# Fitting a minibinder to TonB

An exposed leucine, on a helix flanked by charged side chains, marks the site where a 93-residue helical minibinder meets the energy transducer TonB from Micrococcaceae. Binding was never measured: every structure and outcome here is a computed prediction.

Target sequence: MTTLTTAAEQAPERTPALTVTAVPATLPPLDSAAGSILGLASRESRSQQHPAWAPRQRPLDETTTTERAQAERRREEERHVRSLARIVALACVEAELGLRPARQLSAWLDLATYQKMIRRADLAQRIRATRTDGPAAAPKALGARACRLGPEAYEASATVQLPDRARAMALRIEKHRNGWKVTALELG

Starting binder: MTRFEEAQAEYRAVKAEFERVVRENPRVRLSEQAELFKAQLIGVLSMGREMLDEAEGWSPAQKEELAQLMEDNVSQTRETLAAFKRAVEEAKR

Modelled complex:
Amino acid sequence: MTTLTTAAEQAPERTPALTVTAVPATLPPLDSAAGSILGLASRESRSQQHPAWAPRQRPLDETTTTERAQAERRREEERHVRSLARIVALACVEAELGLRPARQLSAWLDLATYQKMIRRADLAQRIRATRTDGPAAAPKALGARACRLGPEAYEASATVQLPDRARAMALRIEKHRNGWKVTALELG
Amino acid sequence: MTRFEEAQAEYRAVKAEFERVVRENPRVRLSEQAELFKAQLIGVLSMGREMLDEAEGWSPAQKEELAQLMEDNVSQTRETLAAFKRAVEEAKR
């Protein structure tokens, strides 16, 4: 099986399970205690089709309760988008460094953005293959910010720490049928 | 069968297997790790669907390039699905 070679050289904290490591090395151990980003990604993103704007018979005093519920959903949404931005930025840098198979990025990107990242990762690999190389050190996610552009779109930024510099990434994150996806990105 | 058609068939098979695992385990309370794998699977399958939608009307050369991307998508899906299935089995203990 092909995974034997890859699994053996993987992530630092993986000892208990030398499992299919294409995923675990970067995502679950860090911020997965919050679990927010992947939980929202697995939701049916049909909440916007959604009853909230359908006129209905309601008790007289529900306006304030409805406004609170919407505000809570917006806050949760923003937290999710920030987490997504942070995770995607880290994953993209890892892929570019050869520390993560680039095909894993397909979980969070739209097709055009995914194709861009595949090409970048392939180019970076070819460059490293022609060098005697220094080993790539693992990057760290720092923080992310998200600015809501509308009901289904955010502009976000995230910072990834490398040994010699912090690298910034700008992301566009949009709501699709199956959750939020990155539909554009720029690496600094 | 063409390479594209083979990739499309493999995509359908992995999608059906994921759906079967979910359907057959309706009461399993998933760990946070398992929910992360499930969310990743949904995302990867969504990408595969985008590729199939884009392929409509493409030339043979374009489809061949897409077939490679579809194969990569299927490979990622299988790896993540294997991890998800293990997490589901662990949750049943």
């Amino acid at each position: 099986m092909t995974t034997l070679t890859t699994a053996a050289e993987q992530a630092p904290e993986r000892t208990p399970a030398l499992t299919v490591t294409a995923v675990p090395a970067t995502l679950p151990p860090l911020d997965s205690a919050a679990g927010s980003i992947l939980g929202l990604a697995s939701r049916e993103s049909r909440s916007q089709q959604h009853p909230a704007w359908a006129p209905r018979q309601r008790p007289l005093d529900e306006t304030t309760t409805t406004e609170r519920a919407q505000a809570e959903r917006r806050r949760e949404e923003e937290r999710h988008v920030r987490s997504l931005a942070r995770i995607v930025a880290l994953a993209c840098v890892e892929a570019e460094l050869g520390l993560r198979p680039a095909r894993q990025l397909s979980a969070w990107l739209d097709l055009a953005t995914y194709q861009k990242m595949i090409r970048r990762a392939d180019l970076a690999q070819r460059i490293r293959a022609t060098r005697t190389d220094g080993p790539a050190a693992a990057p760290k996610a720092l923080g992310a910010r998200a600015c809501r552009l509308g009901p289904e779109a955010y502009e976000a930024s995230a910072t990834v720490q490398l040994p010699d510099r912090a690298r910034a990434m700008a992301l566009r994150i949009e709501k699709h049928r199956n959750g939020w996806k990155v539909t554009a990105l720029e690496l600094g | 069968m063409t390479r594209f058609e083979e990739a499309q068939a493999e995509y359908r098979a992995v999608k059906a297997e994921f759906e079967r695992v979910v359907r057959e385990n309706p009461r399993v309370r998933l760990s946070e790790q398992a929910e992360l794998f499930k969310a990743q699977l949904i995302g990867v399958l969504s990408m595969g669907r985008e590729m199939l939608d884009e392929a409509e009307g493409w030339s043979p050369a374009q489809k061949e390039e897409l077939a490679q991307l579809m194969e990569d998508n299927v490979s990622q899906t299988r790896e993540t699905l294997a991890a998800f299935k293990r997490a589901v089995e662990e949750a049943k203990r």

## 1. Variant R49D

Binder Arg49, on helix 2, has no lasting contact with the target. What does reversing its charge do?

Result: Predicted affinity increases, and R49D is carried forward. The binder shifts, though Asp49 also lacks a steady partner. An acid may suit the neighborhood of target Arg177 better than another positive charge.

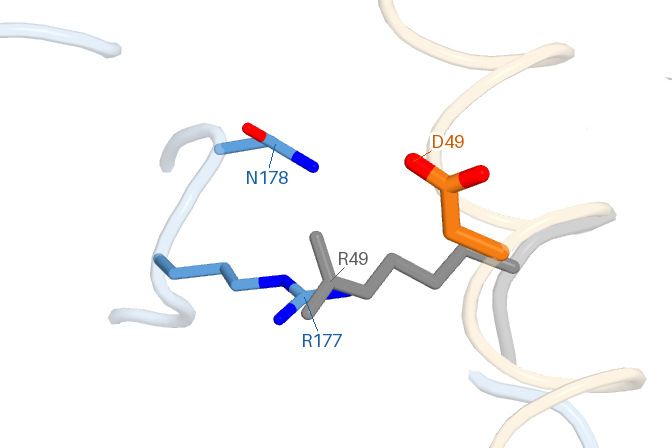
R49D near target Arg177 and Asn178, with the old binder laid onto the new pose (old side chain gray, new orange, target residues blue). Each close-up shows one of several predicted models, with close polar atoms joined by dashes; a bond that most other predictions lack is treated as absent in the text.

## 2. Variant E35D, M47Y

On binder helix 2, Glu35 makes no steady contact, while Met47 nestles against target Ser106, Asp110, Leu111 and Tyr114. How do a shorter acid and an aromatic ring fare?

Result: Predicted affinity decreases sharply, and the binder cannot be placed reliably. Rigid tyrosine may not fit where methionine bends, but neither swap is tested alone.

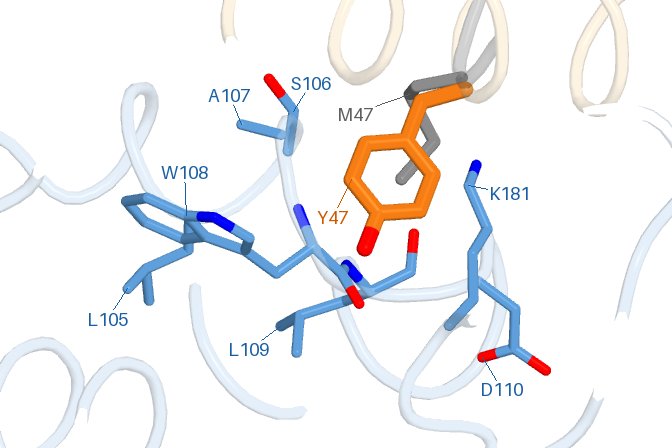
M47Y laid onto the earlier pose, beside target Ser106, Asp110 and Lys181.

## 3. Variant I42Q, E79R

Binder Ile42, on helix 2, grazes target Asn178, and binder Glu79, on helix 3, forms a salt bridge with target Arg103. What if the first turns polar and the second positive?

Result: There is a large decrease in predicted affinity, with no dependable pose. Arg79 might repel target Arg103, although losing the isoleucine could matter as much.

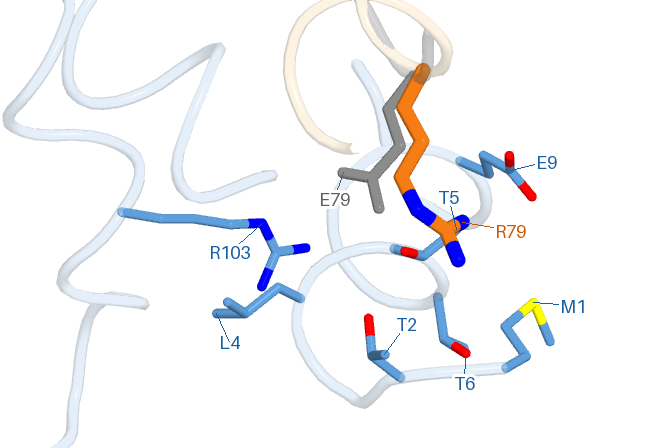
E79R laid onto the earlier pose, with target Arg103 and N-terminal residues including Glu9.

## 4. Variant E50W

Binder Glu50, on helix 2, lies against target Leu111 and the like-charged Asp110, hydrogen-bonds to the Leu111 backbone and pairs with Lys181. Can tryptophan stand in?

Result: Predicted affinity decreases steeply, and no clear binding mode emerges. The bulky ring can neither accept that hydrogen bond nor form a salt bridge, which probably explains the loss.

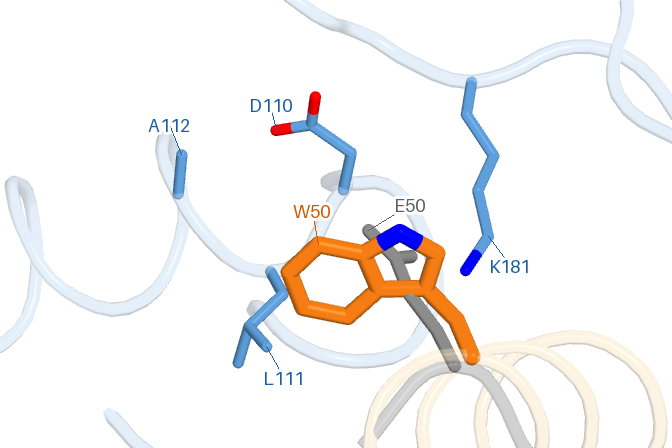
E50W laid onto the earlier pose, near target Asp110, Leu111 and Lys181.

## 5. Variant E50P, L69F

Proline now replaces the same binder glutamate, while phenylalanine replaces Leu69, which rests on target Tyr114 and Gln115 from helix 3. What follows?

Result: The pair greatly decreases predicted affinity and leaves the pose uncertain. Proline removes the carboxylate and probably distorts helix 2; the part played by Phe69 cannot be separated.

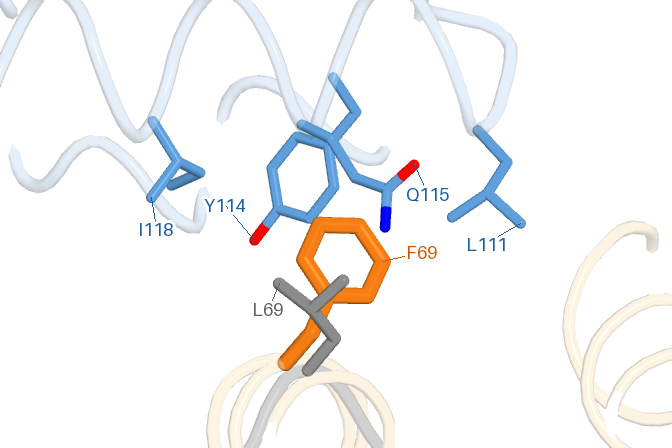
L69F laid onto the earlier pose, among target Leu111, Tyr114, Gln115 and Ile118.

## 6. Variant Q40L, E50Q

Binder Gln40, on helix 2, brushes target Ala107 and Trp108. What happens when it becomes leucine, and binder Glu50, the partner of target Lys181, becomes a neutral amide?

Result: Predicted affinity decreases markedly, and placement is unreliable. Glutamine keeps glutamate's shape, so the variants at position 50 together suggest that charge matters, though Q40L may contribute here.

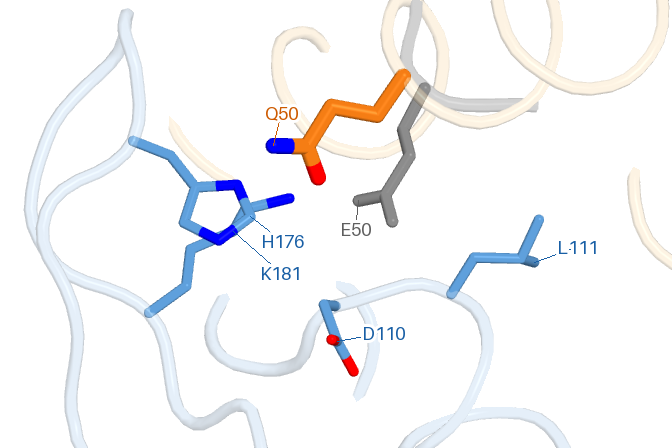
E50Q laid onto the earlier pose, with target Asp110, Leu111, His176 and Lys181.

## 7. Variant E54W

Binder Glu54, late in helix 2, leans on target Leu111. How does a large hydrophobic ring do beside that leucine?

Result: This swap strongly decreases predicted affinity, leaving no trustworthy pose. Tryptophan may crowd the leucine, or the lost negative charge may matter.

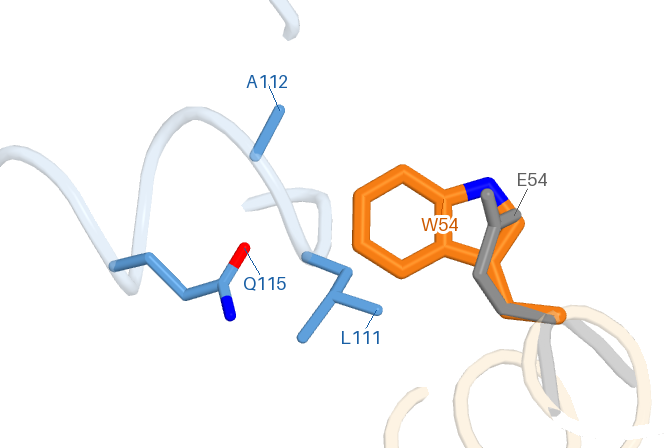
E54W laid onto the earlier pose, near target Leu111, Ala112 and Gln115.

## 8. Variant M51F, D53Q

On binder helix 2, Met51 touches target Leu111, while Asp53 has no regular partner. What comes of making one aromatic and the other neutral?

Result: Predicted affinity decreases by a wide margin, and the binder finds no definite position. Crowding at Leu111 and the loss of an acid near target Arg177 are both plausible causes.

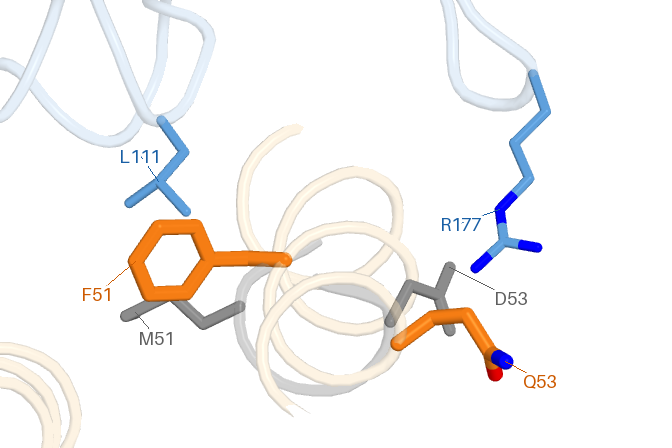
M51F and D53Q laid onto the earlier pose, with target Leu111 and Arg177.

## 9. Variant F37V, S46D

Also on binder helix 2, Phe37 makes no steady target contact, and Ser46 hydrogen-bonds to target Lys181. What do valine and aspartate bring?

Result: Predicted affinity increases, so both swaps join R49D in the best design so far. Asp46 sits against target Arg177 and Asn178, hydrogen-bonding to the latter's backbone and side chain. In the shifted pose, new hydrogen bonds link the binder's Gly43 backbone to target Lys181, and binder Glu50 to target His176. This network could explain the gain, but F37V may share the credit.

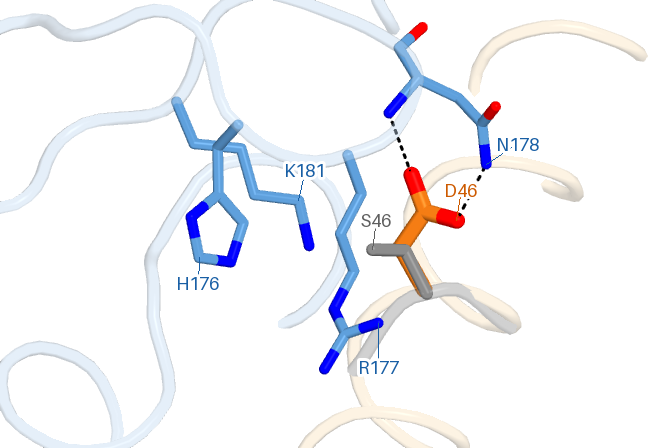
S46D with target His176, Arg177, Asn178 and Lys181, the old binder laid onto the new pose.

## 10. Variant D49Y

Binder Asp49 now just reaches target Arg177. Does tyrosine change anything at so light a contact?

Result: A large decrease in predicted affinity follows. The binder adopts a different pose, where Tyr49 has no steady partner. As with R49D, negative charge here seems to help without close packing.

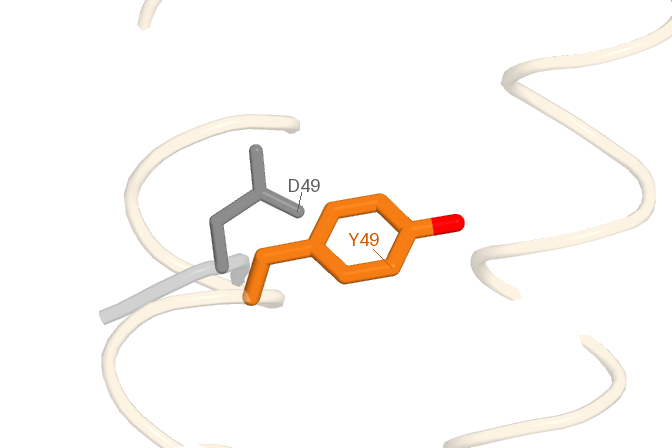
D49Y with the old binder laid onto the new pose and no target residue near enough to draw.

## 11. Variant I42Q

Binder Ile42 still only skims target Asn178. What does glutamine do on its own?

Result: Predicted affinity decreases substantially. Gln42 keeps the faint contact, but the binder shifts: its Asp46 loses target Arg177 and the Asn178 backbone bond, and its Glu50 no longer presses on target Asp110. Isoleucine may help position the helix, and its loss could also account for variant 3.

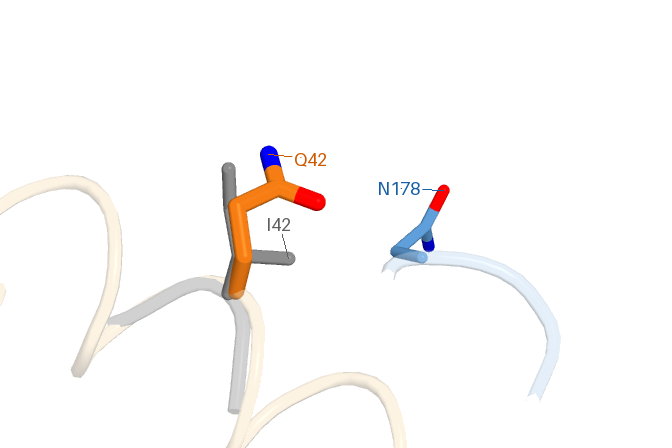
I42Q beside target Asn178, with the old binder laid onto the new pose.

## 12. Variant M51I

Binder Met51 lies against target Leu111. How does a shorter, branched hydrophobic side chain compare?

Result: The swap increases predicted affinity and is kept. Ile51 meets the same leucine in a shifted pose. The contacts alone do not explain the gain, though a compact side chain may fit better than methionine or phenylalanine.

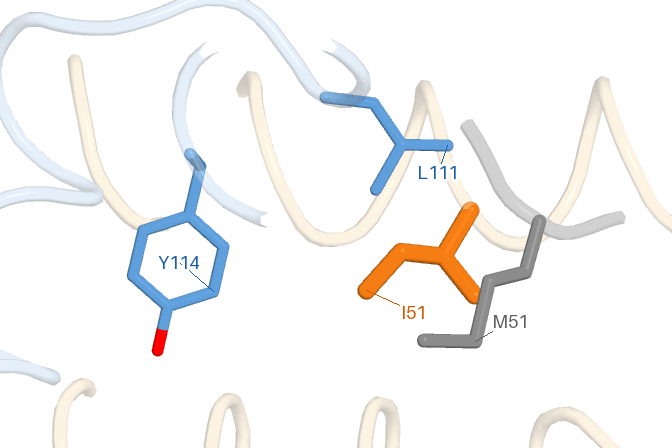
M51I beside target Leu111 and Tyr114.

## 13. Variant V44L

Binder Val44, on helix 2, sits on target Ala107. What difference does one more carbon make?

Result: Predicted affinity decreases sharply. Leu44 still meets Ala107, but the binder moves. Its Glu50 loses target Arg177, while its Gln76 leaves target Gln104 and hydrogen-bonds to the backbone of Arg103 instead of the side chain. The longer leucine probably pries at a close fit.

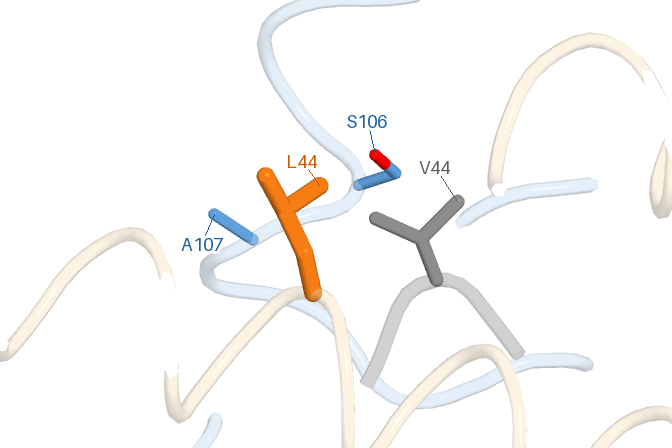
V44L beside target Ser106 and Ala107.

## 14. Variant E79H

Binder Glu79 touches target Thr21 and holds its salt bridge with Arg103. What happens with histidine there?

Result: Predicted affinity is essentially unchanged, and the best design so far keeps glutamate. The pose shifts, and His79 only grazes target Thr26, suggesting that the salt bridge contributes little.

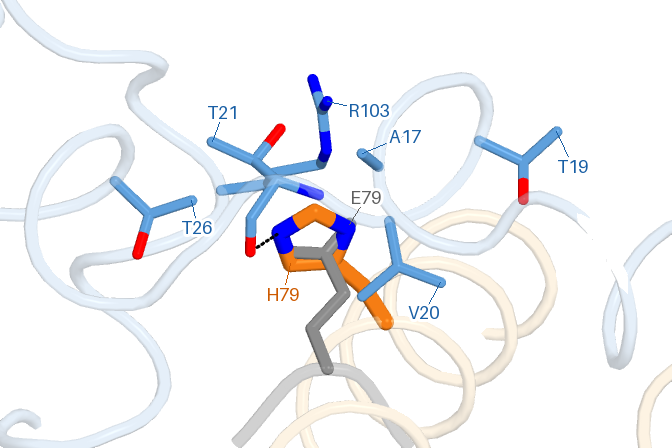
E79H with target residues including Thr21, Thr26 and Arg103.

## 15. Variant D49R, E79R

Binder Asp49 lightly contacts target Arg177, and binder Glu79 pairs with target Arg103. What if both acids become arginines?

Result: Predicted affinity decreases heavily, with no reliable pose. Both swaps put positive charge near a target arginine, so repulsion is plausible, but their shares are unknown.

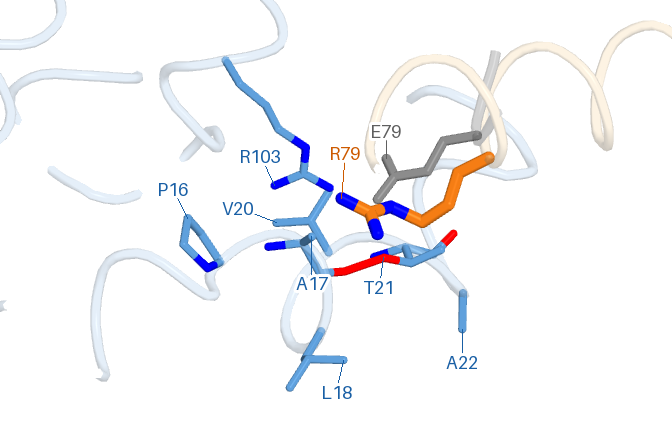
E79R laid onto the earlier pose, near target Val20, Thr21 and Arg103.

## What the target asks of a binder

The best design overall is variant 12, carrying F37V, S46D, R49D and M51I. Its predicted affinity is far above that of the start, and its interface is modelled with confidence.

Final binder: MTRFEEAQAEYRAVKAEFERVVRENPRVRLSEQAELVKAQLIGVLDMGDEILDEAEGWSPAQKEELAQLMEDNVSQTRETLAAFKRAVEEAKR

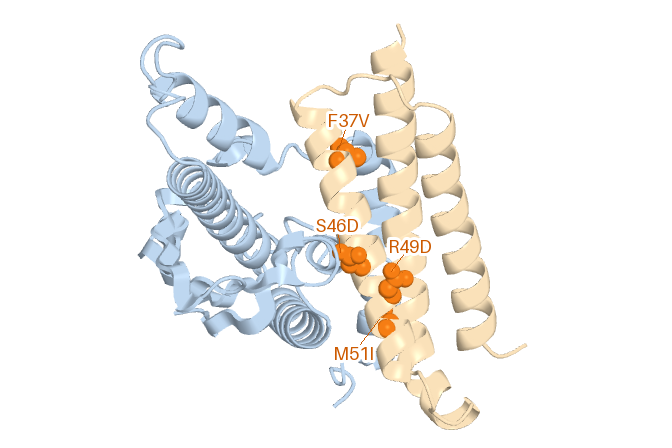
The final complex, with the target pale blue, the binder pale orange and side chains that differ from the start as orange spheres.

The predictions favor an acidic stretch of binder helix 2 facing target His176, Arg177, Asn178 and Lys181. Binder Glu50 bonds to the target's Leu111 backbone and His176, Asp46 bonds to target Asn178, and Asp53 pairs with target Arg177, with Asp49 adding charge nearby.

Beside these acids, they favor modest hydrophobic side chains on the binder: Val44 on target Ala107, Met47 and Ile51 around target Leu111, and Ile42 despite its slight contact. On helix 3, Leu69 rests on target Tyr114 and Gln115, and Gln76 bonds to target Arg103, while position 79 tolerates histidine.

They disfavor removing the acid at binder position 49 or 50, putting glutamine at 42, and adding bulk at 44 or 54. Aromatic rings at 47, 51 and 69 and arginine at 79 are also suspect, though each appears only alongside another swap.